Substitutions in a nanobody against a DUF2288 protein

The target is a DUF2288 domain-containing protein from Thioalkalivibrio, possibly a single domain of it: MSEPSDLPVEPPADPEAEIPIEEEAGPIRWSELMPHFARGVVIRVAPELDLIEVARAFRDDATHEVSAWLTSGQVARASDEDARRWTEADPVFTAIVAAPWVLAQERTTAH

The starting binder is a 122-residue nanobody: QVQLVESGGGLVQAGGSLRLSCAASGSFFGIYDMGWYRQAPGKQRELVAVITYNGRTNYADSVEGRSTISSDNAKNTVYLQLSSLKPEDTAVYYCNAFIALSPSGAGDLDYWGQGTQVTVSS

The site combines helix residues (A38, R39, F58, T63, V66, L70), strand residues (I43, R77, W101) and loop residues (G40, D61, A78, P100). The binder meets it with all three of its variable loops, CDR1, CDR2 and CDR3. Numbering is sequential along each chain, with no antibody scheme. Every structure and binding effect here is computed, and nothing has been measured.

1. What do G26->D in CDR1 and R56->A in CDR2 do together? They are expected to reduce affinity. Binder G26 grazes target D61 and T63, while binder R56 has no stable contact, and the variant cannot be reliably placed on the target. An aspartate near D61 could be repelled, but the two substitutions are not tested apart.

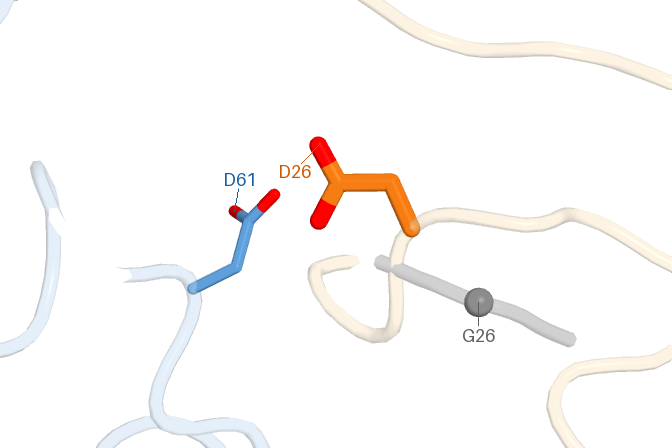
G26->D beside target D61, with the old side chain in gray, the new one in orange and target residues in blue. Each close-up shows one of several predicted models, with close polar atoms joined by dashes; some don't hold up in repeat predictions, and the text doesn't count them.

2. How does A100->G in CDR3 fare? It is computed to be neutral. Neither residue makes lasting contact with the target, so the methyl group seems dispensable. The starting design stays in place.

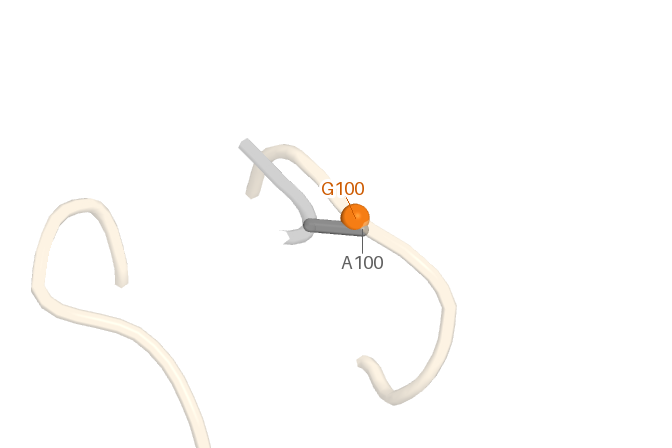
A100->G, with no target residue near enough to draw.

3. What follows from Y53->F in CDR2? Affinity is expected to improve. The tyrosine rests against target R77 and hydrogen-bonds to the backbone of A78. Phenylalanine gives up that bond but lies against both R77 and S79, and binder I31 gains side-chain packing with R77. This suggests that the ring, which can cover an arginine's long side chain, matters more than the hydroxyl. The variant becomes the best design so far.

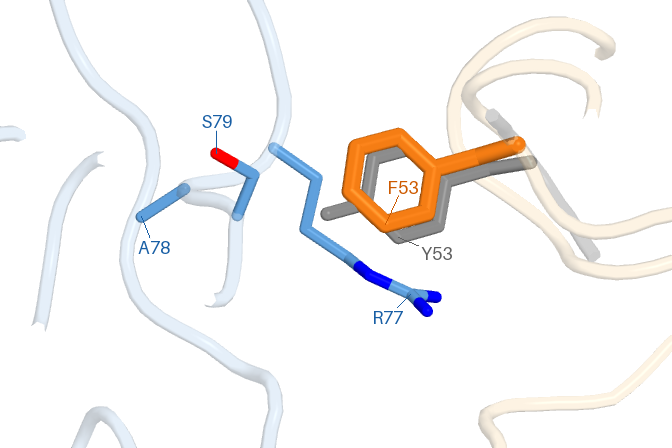
Y53->F with target R77, A78 and S79.

4. What is the effect of R56->K in CDR2? Predicted affinity is essentially unchanged. In the best design so far, binder R56 forms a salt bridge with target D80, whereas lysine finds no regular partner. The bridge apparently adds little, as is common for exposed ion pairs. The substitution is not kept.

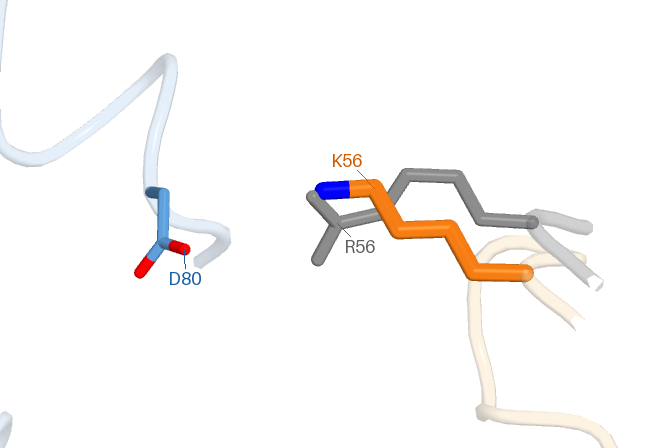
R56->K with target D80.

5. How does CDR3 respond to L101->P? The substitution is computed to be favorable. The leucine leans on target R39, while the proline only brushes A38, so contacts do not explain the gain. Proline restricts the backbone and may hold the loop in a useful shape. It is carried forward.

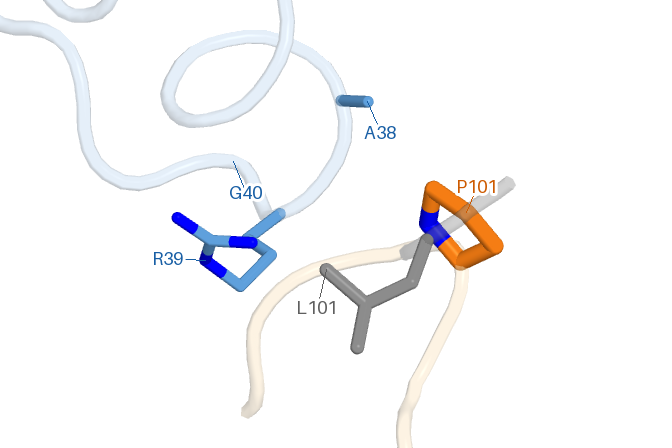
L101->P with target A38, R39 and G40.

6. What happens with I99->A in CDR3? It is expected to reduce affinity. Isoleucine reaches target G40, R77 and W101, but alanine keeps only W101, and binder I31 also loses its packing with R77. In this setting the smaller side chain probably leaves space unfilled.

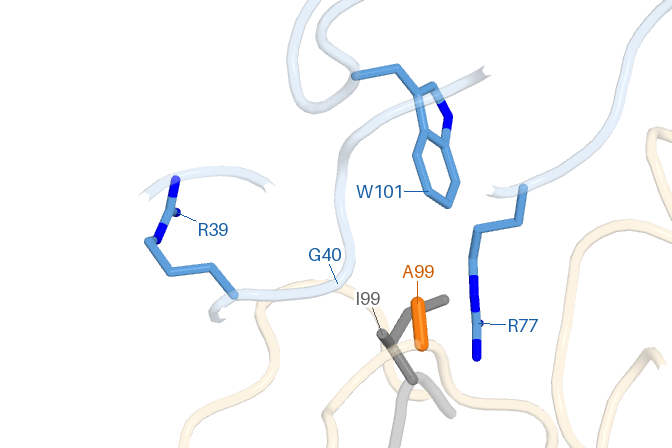
I99->A with target R39, G40, R77 and W101.

7. And if I99->A is paired with S104->R, also in CDR3? The pair is computed to be strongly unfavorable. The same contacts disappear as with I99->A alone. The larger drop points to the arginine, but binder position 104 has no persistent target contact before or after, so the cause is unclear.

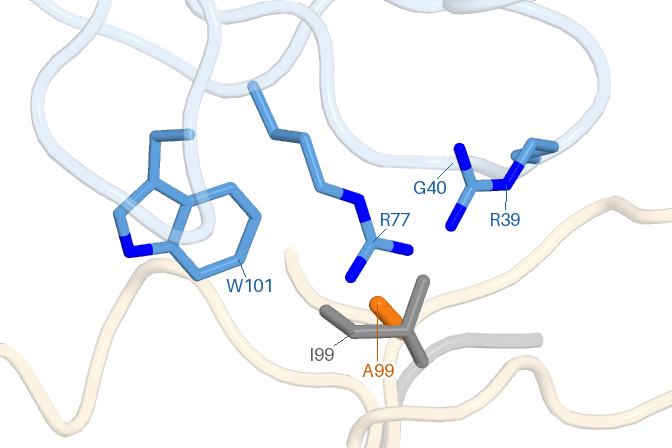
I99->A in the paired variant, with target R39, G40, R77 and W101.

8. What comes of S27->Y and G30->K in CDR1? Affinity is expected to fall sharply. Binder S27 only skims target D61 and T63, whereas tyrosine presses against F58, D61 and V66 and hydrogen-bonds to the F58 backbone. Lysine loses the glycine's faint contact with target L70. Elsewhere, binder F28 loses target V66, and binder I99 loses target R77. The new contacts may come at the expense of the existing fit, though neither substitution can be singled out.

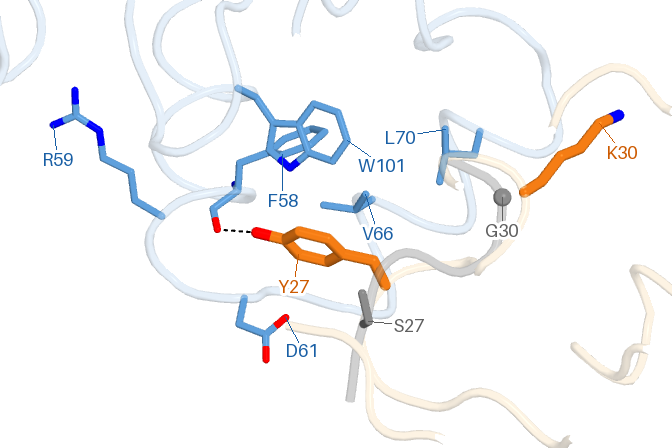
S27->Y and G30->K with target residues including F58, D61, V66 and L70.

9. What do F29->I and I31->L in CDR1 do alongside I99->A? Together they are expected to enhance affinity. Binder position 29 has no firm target contact either way. L31 keeps the isoleucine's contacts with target I43, F58, L70 and W101 and its backbone hydrogen bond to R77, but no longer packs against R77. A99 touches its target neighbors only lightly. The binder shifts, bringing its framework residue N73 against target S67. Since I99->A alone is computed to be unfavorable, its effect may depend on the surrounding residues, or the other changes may outweigh it. All three are carried forward.

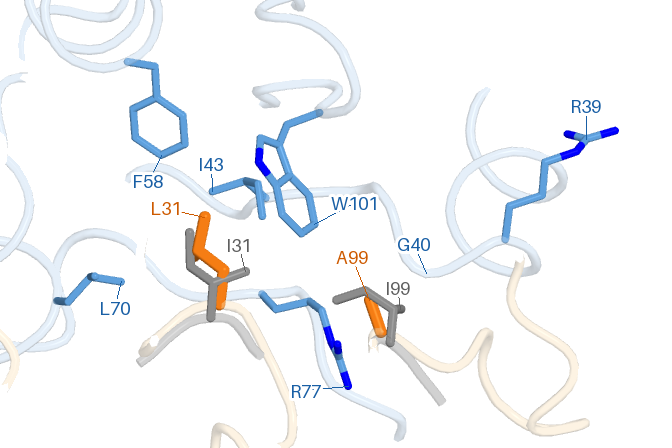
I31->L and I99->A with target residues including I43, F58, L70, R77 and W101.

10. How do P101->Y and A106->W in CDR3 fare? The combination is computed to be unfavorable. The proline now rests on target R39, a contact that tyrosine loses, and binder position 106 forms no stable contact as either residue. Neither aromatic ring finds a partner, and removing the proline may also loosen the loop.

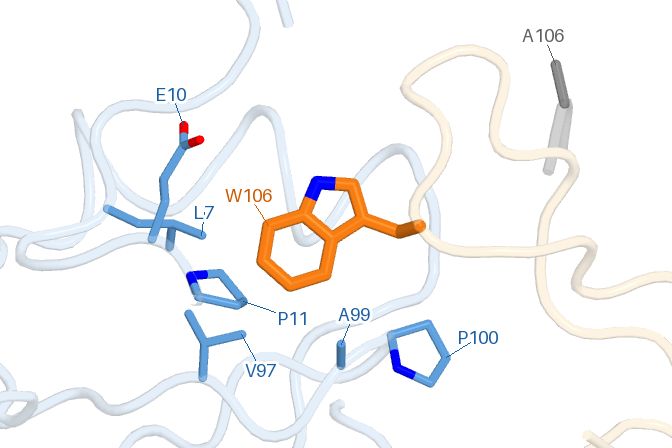
A106->W, with the old binder laid onto the new pose, near target residues including L7, E10, P11 and P100.

11. What does F53->R do in CDR2? A large loss of affinity is expected. Phenylalanine contacts target R77 and S79. Arginine still lies against R77, but loses S79 and brings two positive charges close together. Repulsion is the likely cause.

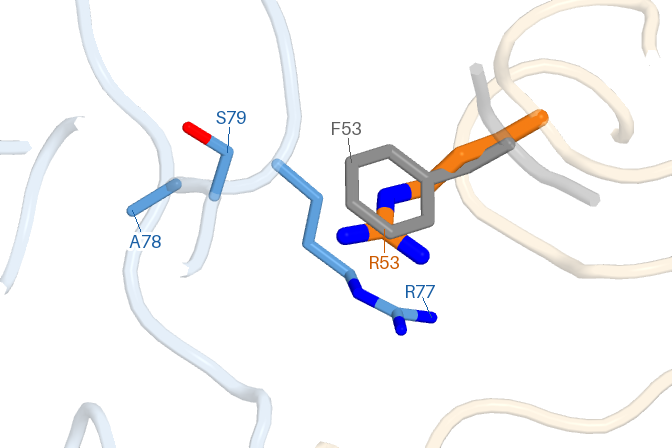
F53->R with target R77, A78 and S79.

12. What about S102->G in CDR3? It is computed to make no appreciable difference. A glancing contact with target A38 gives way to an equally light one with R39, so the serine side chain seems to contribute little. The substitution is not adopted.

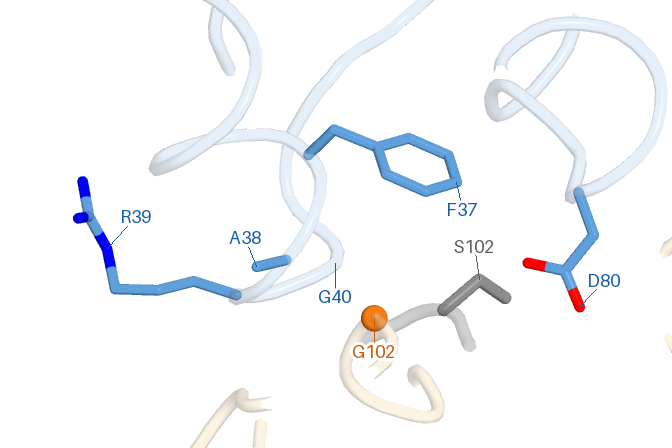
S102->G with target residues including A38, R39 and G40.

13. What is the result of D108->E in CDR3? Affinity is expected to stay about the same. The charge is preserved, and neither side chain engages the target consistently. The best design so far keeps D108.

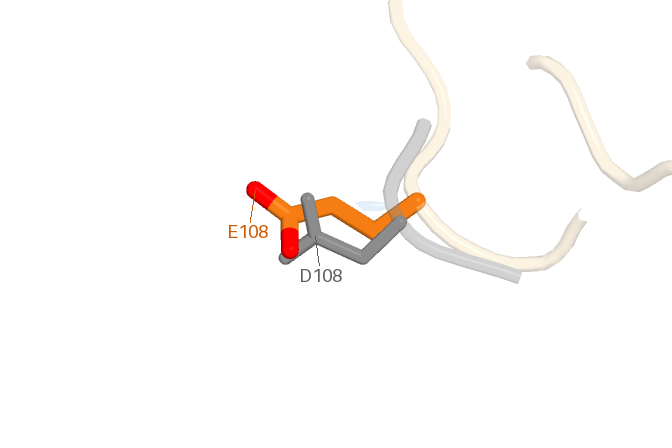
D108->E, with no target residue within drawing range.

14. What do A100->G and A106->S do together in CDR3? They are computed to be favorable. Binder A100 grazes target G40, while glycine comes lightly against A38, R39, G40 and R77. Binder position 106 still has no regular contact. Glycine may let the loop settle closer, but it was neutral alone in the starting design, so the credit cannot be assigned. Both substitutions are carried forward.

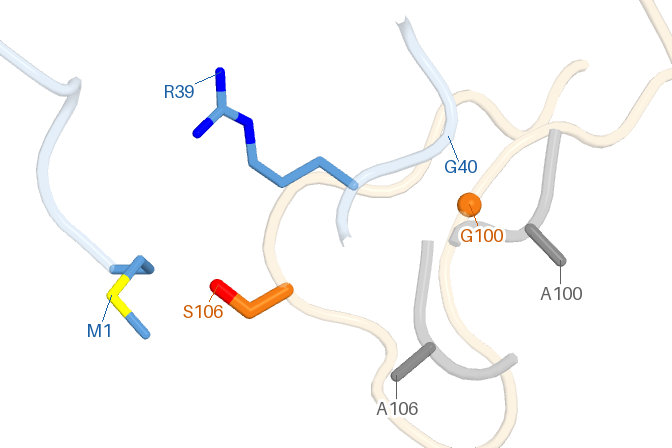
A100->G and A106->S with target M1, R39 and G40.

15. How does CDR1 take S27->K with L31->E? The pair is expected to reduce affinity greatly. Binder S27 only brushes target D61 and W101, but L31 sits among I43, F58, L70 and W101. With both positions charged, no dependable binding arrangement emerges. Putting glutamate in that hydrophobic pocket is a plausible cause, although the lysine may contribute.

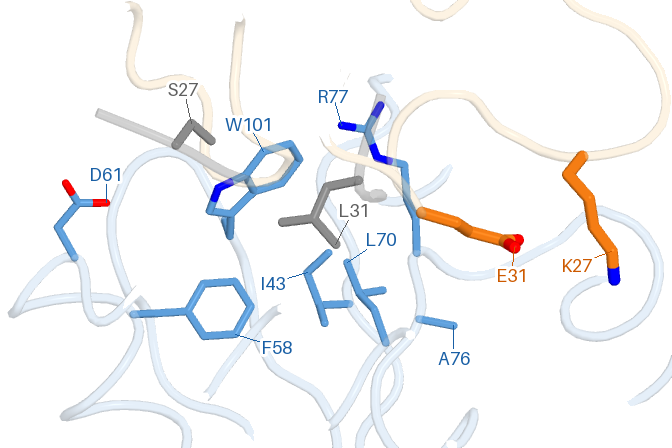
L31->E and S27->K with target residues including I43, F58, D61, L70 and W101.

16. What does L31->D do by itself? It is computed to be highly unfavorable. Leucine fills the target pocket and bonds through its backbone to R77, while the aspartate variant's position on the target is uncertain. This isolates binder position 31. Burying a carboxylate strips away its water, a cost that nonpolar neighbors are unlikely to repay.

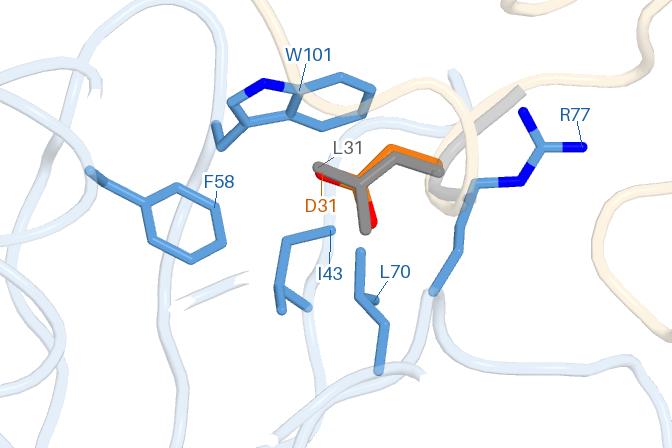
L31->D, with the variant laid onto the earlier design's pose, among target I43, F58, L70, R77 and W101.

17. What follows from A99->P and P101->L in CDR3? Affinity is expected to drop steeply. P99 trades the alanine's contact with target W101 for a backbone hydrogen bond to R77. Binder P101 lies against target A38 and R39, whereas leucine just reaches A38. Binder F53, N73 and L109 also lose contact with target A78, S67 and W101, respectively. Moving the proline may reshape the loop and unsettle the wider interface.

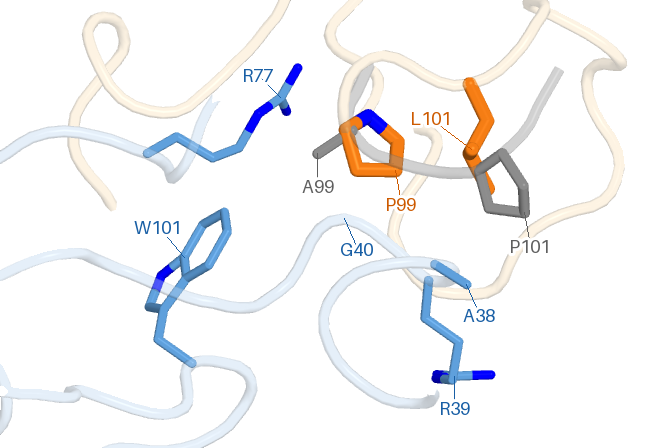
A99->P and P101->L with target A38, R39, G40, R77 and W101.

18. What is the effect of Y32->I in CDR1? The computed effect is strongly unfavorable. Tyrosine rests against target W101, while isoleucine makes only slight contact with it and R77. Binder L31 gains packing with R77, but binder D33 loses its salt bridge to that arginine. Binder F53 loses target A78, and binder A99 loses target W101. The aromatic side chain probably helps position its neighbors as well as covering the tryptophan.

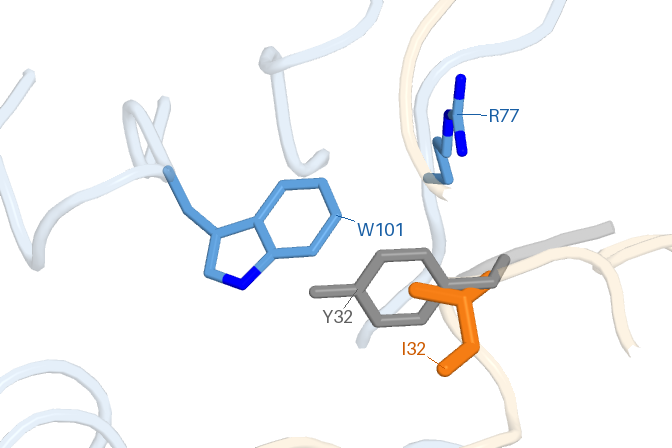
Y32->I with target R77 and W101.

The best design overall is variant 14, which carries F29->I, I31->L, Y53->F, I99->A, A100->G, L101->P and A106->S. Its interface is modelled with confidence, and it is predicted to bind far better than the starting design.

Its sequence is: QVQLVESGGGLVQAGGSLRLSCAASGSFIGLYDMGWYRQAPGKQRELVAVITFNGRTNYADSVEGRSTISSDNAKNTVYLQLSSLKPEDTAVYYCNAFAGPSPSGSGDLDYWGQGTQVTVSS

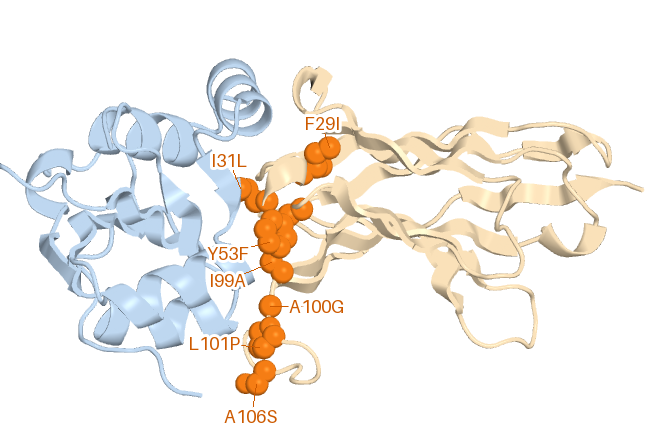
The final complex, with the target in pale blue, the binder in pale orange and the side chains that differ from the start as orange spheres.

Against this target, the predictions favor a hydrophobic CDR1 anchor. Binder position 31 needs a nonpolar side chain such as leucine or isoleucine for the pocket of target I43, F58, L70 and W101. Binder Y32 supplies a ring against target W101. Binder F28, never substituted here, covers target F58, D61, T63 and V66.

Target R77 is the other focus. It lies against binder F53, forms a salt bridge with binder D33 and hydrogen-bonds with the backbones of binder L31 and F98. In CDR3, the predictions favor proline at 101 beside target A38 and R39, with binder L109 against target P100 and W101. Small residues at binder positions 99 and 100 appear in favorable combinations, but neither is computed to help alone.

The predictions argue against an acid at binder position 31, a positive charge at 53 and replacing the ring at 32 with isoleucine. They also suggest caution about adding bulky or charged residues at 27, 30, 104 and 106, although those were tried only in combination.